The target is chorismate lyase from Piscirickettsia, and the binder is a 67-residue minibinder.

Target sequence: MSVQPIVWQHDATVIGTSCLYQPWLERPYCLTSAIKRVTRRFSVRVLSESSKPLQTLYQSDDMIYQENQVWEREVYLCGDDIPWVYASVVFSAAHPPEILTTLGSRPLGETLFFHPDGRDVARSKMEYAGIDRSCDVYLPAFDLSSQERLYARRSVFSPYWGQVLVTEIFLDTLPDYPLEERTLRV
Starting binder sequence: MNEREKMILETIRNLMKNFKEVFKEEGGFSKKAIKILSNILRLAGKFARLSPEQAPKKILELMKEVQ

This is the structural model for those sequences.
Amino acid sequence: MSVQPIVWQHDATVIGTSCLYQPWLERPYCLTSAIKRVTRRFSVRVLSESSKPLQTLYQSDDMIYQENQVWEREVYLCGDDIPWVYASVVFSAAHPPEILTTLGSRPLGETLFFHPDGRDVARSKMEYAGIDRSCDVYLPAFDLSSQERLYARRSVFSPYWGQVLVTEIFLDTLPDYPLEERTLRV
Amino acid sequence: MNEREKMILETIRNLMKNFKEVFKEEGGFSKKAIKILSNILRLAGKFARLSPEQAPKKILELMKEVQ
């Protein structure tokens, strides 16, 4: 039986998502910063860091691969110790630069958006997808979700040390996206 | 228990702690508190389907722990 591939599109409105997920998919440039605005305590829980064969899941037209292997770091981005987002960082070769391997529990954004000369880091146009549980790839995001379909965004960053594909999948523990400039706590 | 099941159980524990804090801070079943409770119930059901023999004991232990 054929398995449905993940279909990446540039328009989040066509992937069949809901009002819960759509602002999270489209509005934040840096997801770490967006999460910090709605939680008392942000944290990163590292799931794995390993080299893997290059597979369709890791392929983006915006990335140039150095070999038939990649390095992947998988994390949960957490609010109040609750996983809200599964994130995957894929480097285009089996052996990433030291800046990635020494990241530990720090969010990639602090490293990714830093440029020695102060310039913005190049970022590809955002892609969006709905991912069905029946897809042919194991995704840790489904370990914590009871939903049959999860919603993801991804883009390729090109900092001075090399390219990474960053994929972020929103979990059903996700809070409502704040609609006002500052918090409406009451 | 495998790593998946441990992670789910730990997530339930953190949700229960968060529920207790939010319930107290907001004076009851606010919209936020209700959402946290819904997440607890959903993940407890998922854990029970994955580990049916362990779920009653483990969930009960968490309920007692968070009191």

All structures and effects here were computed, the effects from interface scores, and none was measured by experiment.

What happens if three mutations, M7I/N14A/N39D, enter the starting design together? All three positions lie on the binder's helices, the first two on helix 1 and the third on helix 2. Met7 packs against the target's Arg45, Tyr76 and Leu144. Asn14 lies against Asp81 and hydrogen-bonds to its backbone, and Asn39 rests on Thr173.

Result: the variant is far superior by the score and becomes the incumbent. Ile7 keeps Tyr76 and Leu144 but leaves Arg45, Ala14 sits on Asp81 and Ile82, and Asp39 stays on Thr173. The binder's Lys35 gains a hydrogen bond to the backbone of Asp172. A compact, greasy side chain probably suits the Tyr76 and Leu144 patch, though the three mutations cannot be credited separately.

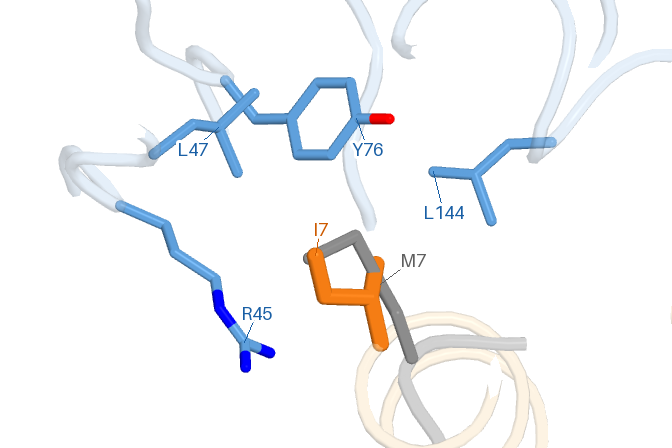
M7I beside the target's Arg45, Leu47, Tyr76 and Leu144, with the old side chain gray, the new one orange and the target's residues blue. Here and below, any dashes link polar atoms that lie close in one sampled model; the description keeps to bonds found in a majority of the models.

Can charge be rearranged along helix 1 with I8R/E10G/E21Q? In the incumbent, Ile8 only grazes the target's Asp143 and Leu144, while Glu10 and Glu21 form salt bridges with Arg45 and Arg40.

Result: predicted affinity is far lower, and the incumbent stays. Arg8 does reach Asp143 in a new salt bridge, but Gly10 has no steady contact and Gln21 merely brushes Arg40. The likely reason is that two acids facing target arginines are lost for one new charge pair.

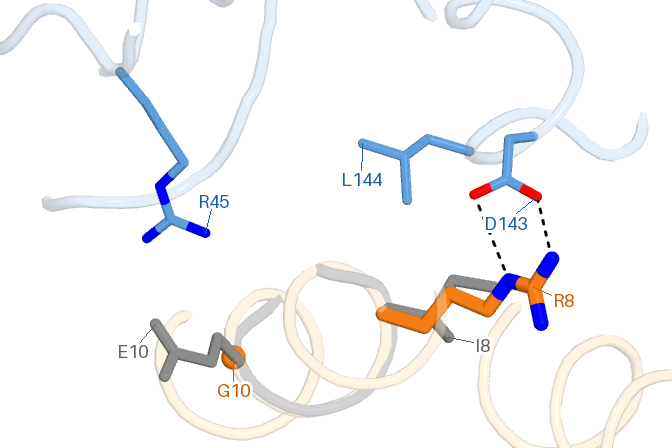
I8R and E10G near the target's Arg45, Asp143 and Leu144.

What if the character of each side chain is kept and only its shape changes, as in I8L/E10D/K46R? Ile8 and Glu10 have the contacts just described. Lys46, on helix 2, packs on Asp143, hydrogen-bonds to the backbone of Phe142 and sits near the like-charged Arg133.

Result: the variant is predicted to be harmless, about level with the incumbent, which is retained. Asp10 keeps the salt bridge with Arg45, Leu8 still just touches Leu144, and Arg46 stays on Asp143, now bonding to its backbone. Preserved charge and greasiness probably explain the small effect.

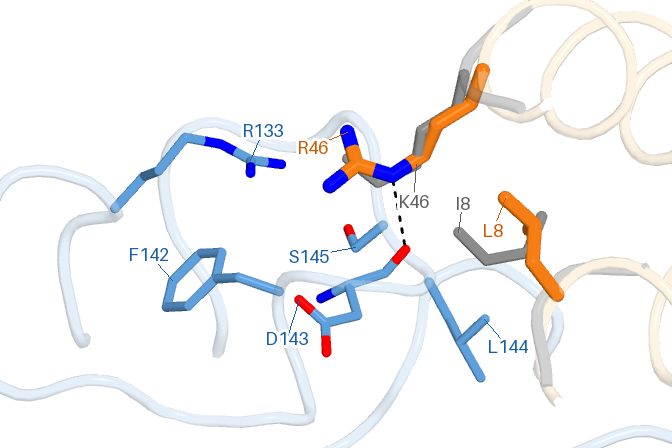
K46R and I8L near the target's Arg133, Phe142, Asp143, Leu144 and Ser145.

Is there room for an aromatic ring at position 11? The variant is T11F/K46T. Thr11 packs on the target's Pro83, and Lys46 is as before.

Result: the pair is predicted to be very harmful, so the incumbent holds. Yet Phe11 touches more of the target, reaching Arg45, Tyr76, Cys78, Pro83 and Leu144, while Thr46 remains on Asp143. Ile7 loses Leu144 and Ala14 loses Ile82, so the large ring may be displacing its neighbors.

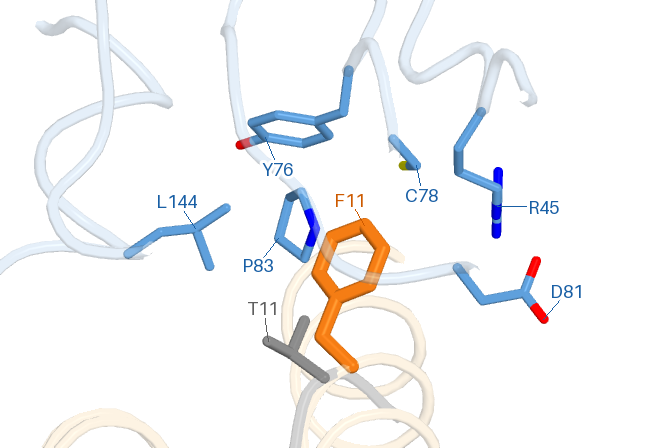
T11F among the target's Arg45, Tyr76, Cys78, Asp81, Pro83 and Leu144.

Could a tyrosine stand in for an arginine on helix 2? The variant is I8V/E21D/R42Y. Ile8 has its light contacts, Glu21 pairs with Arg40, and Arg42 packs on the target's Ser146.

Result: by the score this is far inferior, and the incumbent stays. The model finds no dependable placement for the variant, so its new contacts cannot be read. Loss of the positive charge at 42, near the acidic Asp172, is one plausible cause among the three mutations.

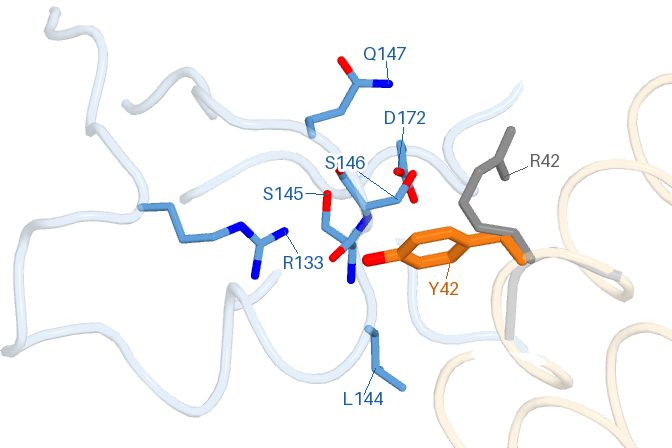
R42Y, laid onto the earlier design's pose, near the target's Arg133, Leu144, Ser145, Ser146, Gln147 and Asp172.

Will the interface tolerate more polarity in T11N/L43R? Thr11 sits on Pro83, and Leu43, on helix 2, packs on the target's Leu144.

Result: predicted affinity drops sharply, and nothing is carried forward. Again the binding pose is unreliable. A charged arginine is probably a poor partner for greasy Leu144, although T11N may contribute too.

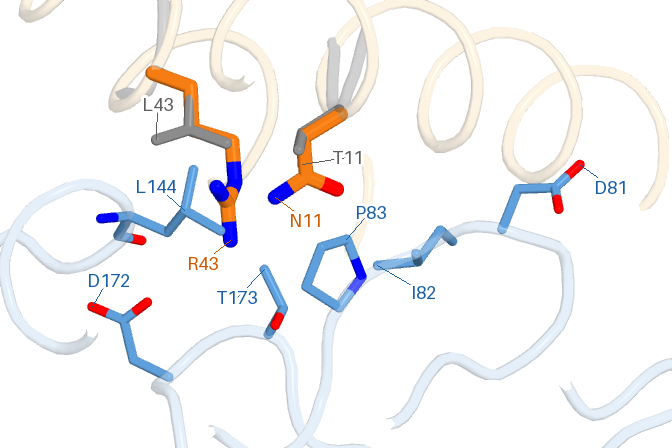
T11N and L43R, laid onto the earlier design's pose, near the target's Asp81, Ile82, Pro83, Leu144, Asp172 and Thr173.

How much do three contacts spread over both helices matter? R4A/N18S/D39V changes Arg4, which packs on the target's Asp143 and forms a salt bridge with it, Asn18, which packs on Ile82, and Asp39, which rests on Thr173.

Result: the variant is predicted to be harmful, and the incumbent remains. Ala4 still touches Asp143 but cannot pair with its charge, Ser18 only skims Ile82, and Val39 keeps Thr173. Lys35 exchanges its hydrogen bond at Asp172 for a salt bridge with Asp176. The missing charge pair at Asp143 is a likely part of the cost.

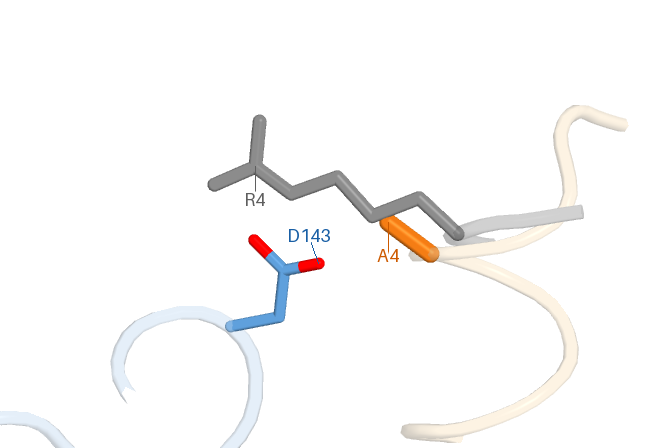
R4A beside the target's Asp143.

Does more grease on helix 1 help? E10L/A14L replaces Glu10, paired with Arg45, and Ala14, which packs on the target's Asp81 and Ile82.

Result: this variant is far inferior by the score, and the incumbent is unchanged. No trustworthy pose emerges, so the contacts are silent. Leucine cannot pair with Arg45, which may account for some of the loss.

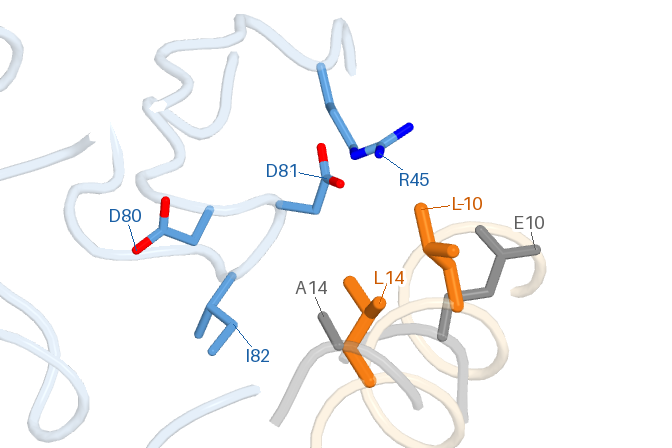
A14L and E10L near the target's Arg45, Asp80, Asp81 and Ile82.

What about a much larger side chain at 14, in R4E/I8L/A14W? Arg4 is paired with Asp143, Ile8 grazes Asp143 and Leu144, and Ala14 lies on Asp81 and Ile82.

Result: very harmful, according to the prediction; the incumbent survives. The placement is once more uncertain. Glu4 would put a negative charge where Arg4 met the acidic Asp143, a probable source of repulsion, but the bulk of Trp14 cannot be excluded.

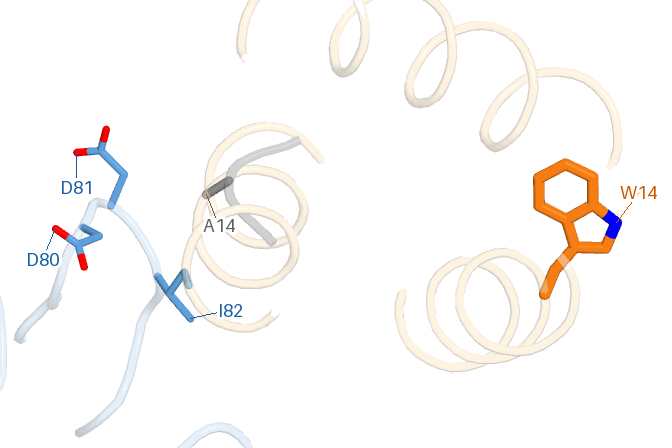
A14W, laid onto the earlier design's pose, near the target's Asp80, Asp81 and Ile82.

Are slightly smaller side chains just as good? I7V/I8V/D39S trims Ile7, which packs on the target's Tyr76 and Leu144, and lightly placed Ile8, and swaps Asp39, which sits on Thr173.

Result: predicted affinity is lower, and the incumbent stands. Val7 keeps its contacts and adds Arg45, and Val8 is little changed, but Ser39 has no steady contact. Elsewhere, Glu10 loses its salt bridge with Arg45, while Lys46 gains one with Asp143. The lost contact at Thr173 may contribute, but the mutations are not separated.

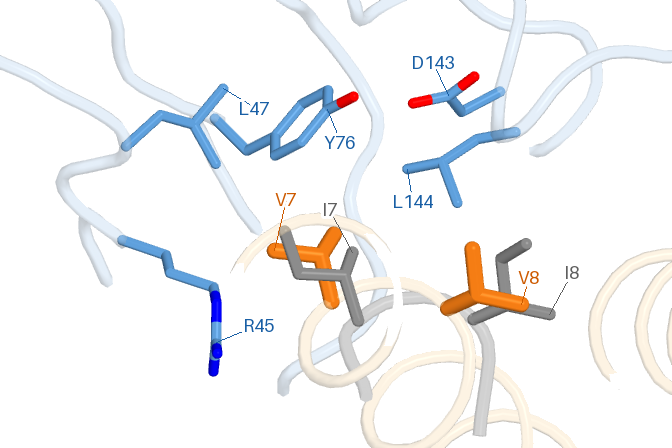
I7V and I8V near the target's Arg45, Leu47, Tyr76, Asp143 and Leu144.

Can two acids be neutralized, with E21Q/D39A? Glu21 pairs with the target's Arg40, and Asp39 packs on Thr173.

Result: the incumbent is superior, and the variant is dropped. Gln21 hardly meets Arg40, and Ala39 lacks a steady contact. Lys35 now pairs with Asp176 but loses its bond to the backbone of Asp172. Removing the charge opposite Arg40 is a reasonable suspect.

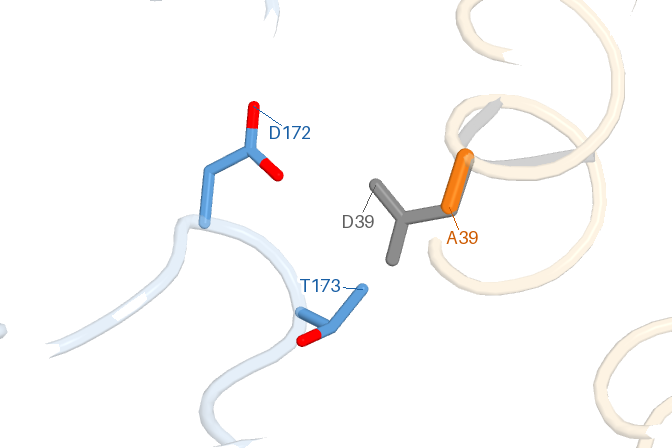
D39A near the target's Asp172 and Thr173.

Do longer side chains reach further? A14M/N18Q/E21R alters Ala14, on Asp81 and Ile82; Asn18, on Ile82; and Glu21, paired with Arg40.

Result: the variant is predicted to be strongly harmful, and the incumbent stays. Met14 and Gln18 keep the old contacts, Gln18 adds a hydrogen bond to the target's Asp80, and Arg21 forms a salt bridge with Asp80 despite sitting near Arg40. Glu10 loses its pairing with Arg45. These contacts do not explain so large a drop.

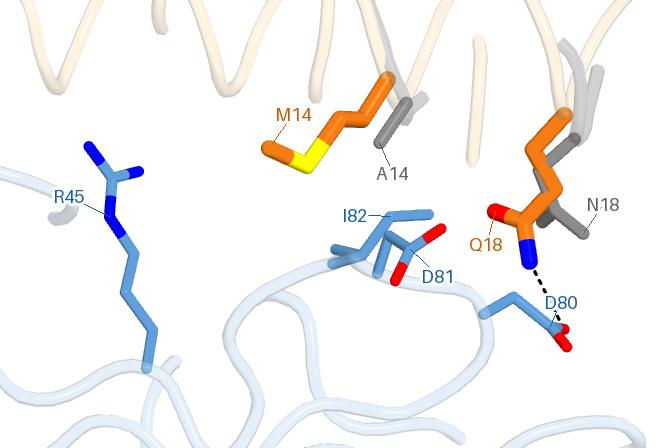
A14M and N18Q near the target's Arg45, Asp80, Asp81 and Ile82.

Would a flat aromatic ring fit at 14? A14F/E21D starts from the same Ala14 and Glu21 contacts.

Result: far lower predicted affinity, so no change to the incumbent. The pose cannot be relied on. Phenylalanine is much larger than alanine, and crowding is a fair guess, with E21D a possible contributor.

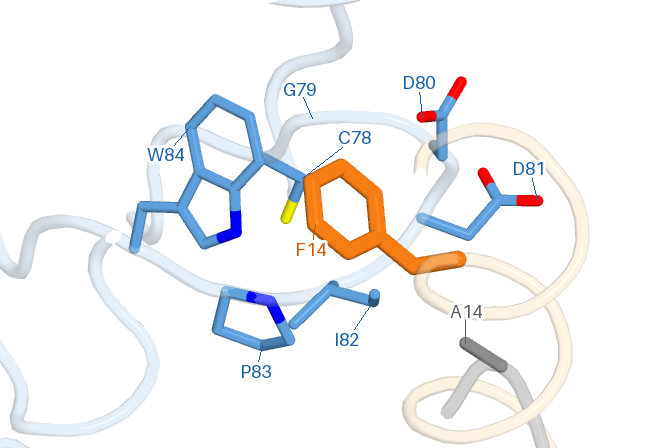
A14F, laid onto the earlier design's pose, near the target's Cys78, Gly79, Asp80, Asp81, Ile82, Pro83 and Trp84.

What does reversing the charge at 21 do when Ala14 and Asn18 are left alone? The variant is E21R/K32R. Glu21 pairs with Arg40, and Lys32, on helix 2, has no steady target contact.

Result: the variant is predicted to be helpful and becomes the new incumbent. Arg21 packs on Arg40 despite the like charge and pairs with Asp80. Asn18 gains a hydrogen bond to the backbone of Asp80, and Lys31 a salt bridge with Asp176. The new pairing with acidic Asp80 is the likeliest reason, as Arg32 still touches nothing steadily.

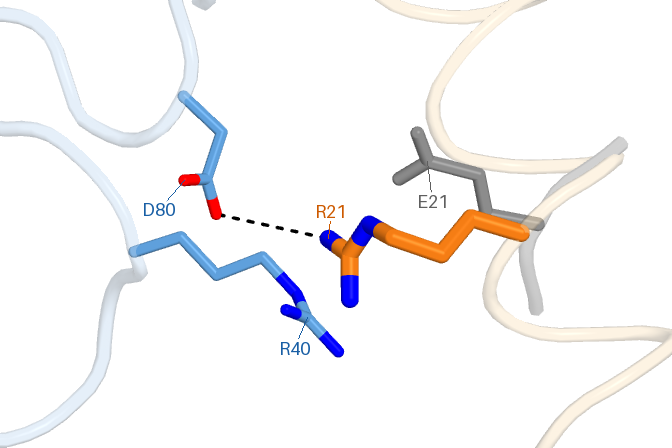
E21R near the target's Arg40 and Asp80.

Do positions away from the target matter? A44S/Q54E changes Ala44 on helix 2 and Gln54 on helix 3, neither with a steady target contact.

Result: the score barely moves, and the incumbent is kept. Ser44 and Glu54 also lack steady contacts, which fits a neutral outcome.

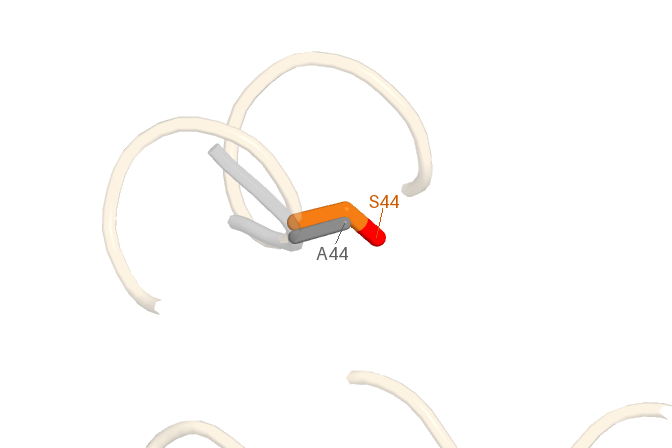
A44S, with no target residue close enough to be drawn.

Can Arg42 give up its charge, in E10L/R42Q? Glu10 pairs with Arg45. Arg42 packs on Ser146 and Asp172, pairs with Asp172, and hydrogen-bonds to the backbone of Leu144.

Result: this is inferior by the score, and the incumbent remains. Leu10 scarcely meets Arg45, and Gln42 just brushes Ser146. Two salt bridges disappear, the probable cause.

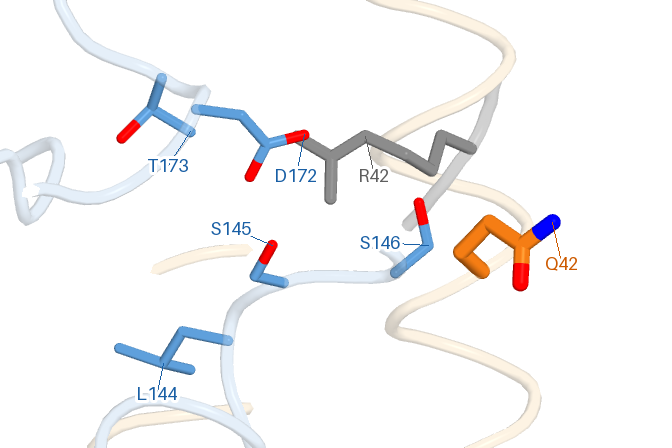
R42Q near the target's Leu144, Ser145, Ser146, Asp172 and Thr173.

And if Arg42 is cut back to alanine while another charge is reversed, as in E25R/R42A? Glu25, on helix 1, pairs with the target's Arg40; Arg42 has the contacts just listed.

Result: the mutations are predicted to be harmful together, and the incumbent holds. Arg25 finds no steady contact, Ala42 only skirts Ser146, and Asn18 loses its bond to Asp80, though Leu15 gains Thr173. Losing both charge pairs probably matters most.

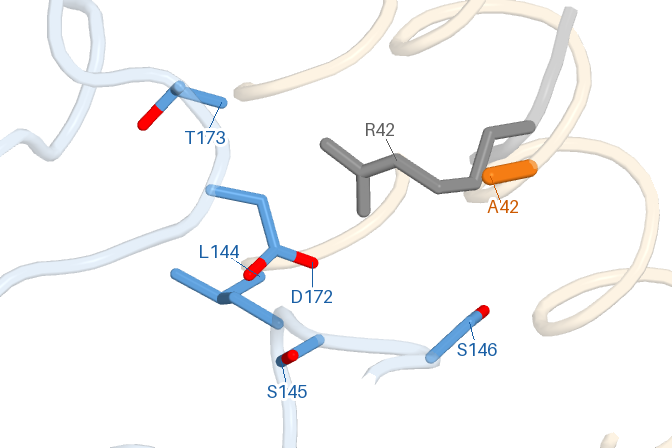
R42A near the target's Leu144, Ser145, Ser146, Asp172 and Thr173.

The overall best is therefore the incumbent carrying M7I/N14A/E21R/K32R/N39D, predicted to be far superior to the starting design.

Final binder sequence: MNEREKIILETIRALMKNFKRVFKEEGGFSKRAIKILSDILRLAGKFARLSPEQAPKKILELMKEVQ

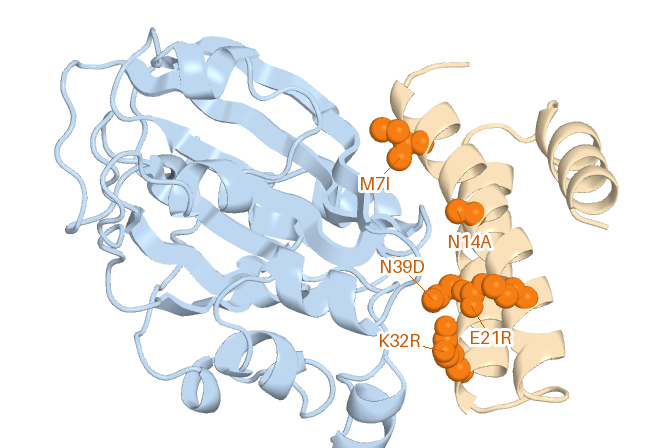
The whole final complex, with the target pale blue, the binder pale orange and the side chains that differ from the start as orange spheres.

What does this target want from a binder? The predictions favor charges matched to its own. Arg4 and Arg42 answer Asp143 and Asp172, and every variant that removes either scores worse, always with other mutations present. An acid at 10 suits Arg45: aspartate serves about as well as glutamate, while glycine and leucine appear only in losing variants. Glu25 pairs with Arg40, and Arg21 works through Asp80, though it helps only where Ala14 and Asn18 are untouched. Greasy contacts need modest size: isoleucine at 7 for Tyr76 and Leu144, leucine at 43 for Leu144, and threonine at 11 for Pro83. At 14, alanine is favored, and Leu, Met, Phe and Trp all sit in strongly losing variants. Aspartate is the best choice seen at 39, for reasons the contacts leave unclear. The predictions advise against bulk at 11 and 14, a charge at 43, and an acid facing Asp143. Because most mutations were tried in groups, these remain leanings rather than rules.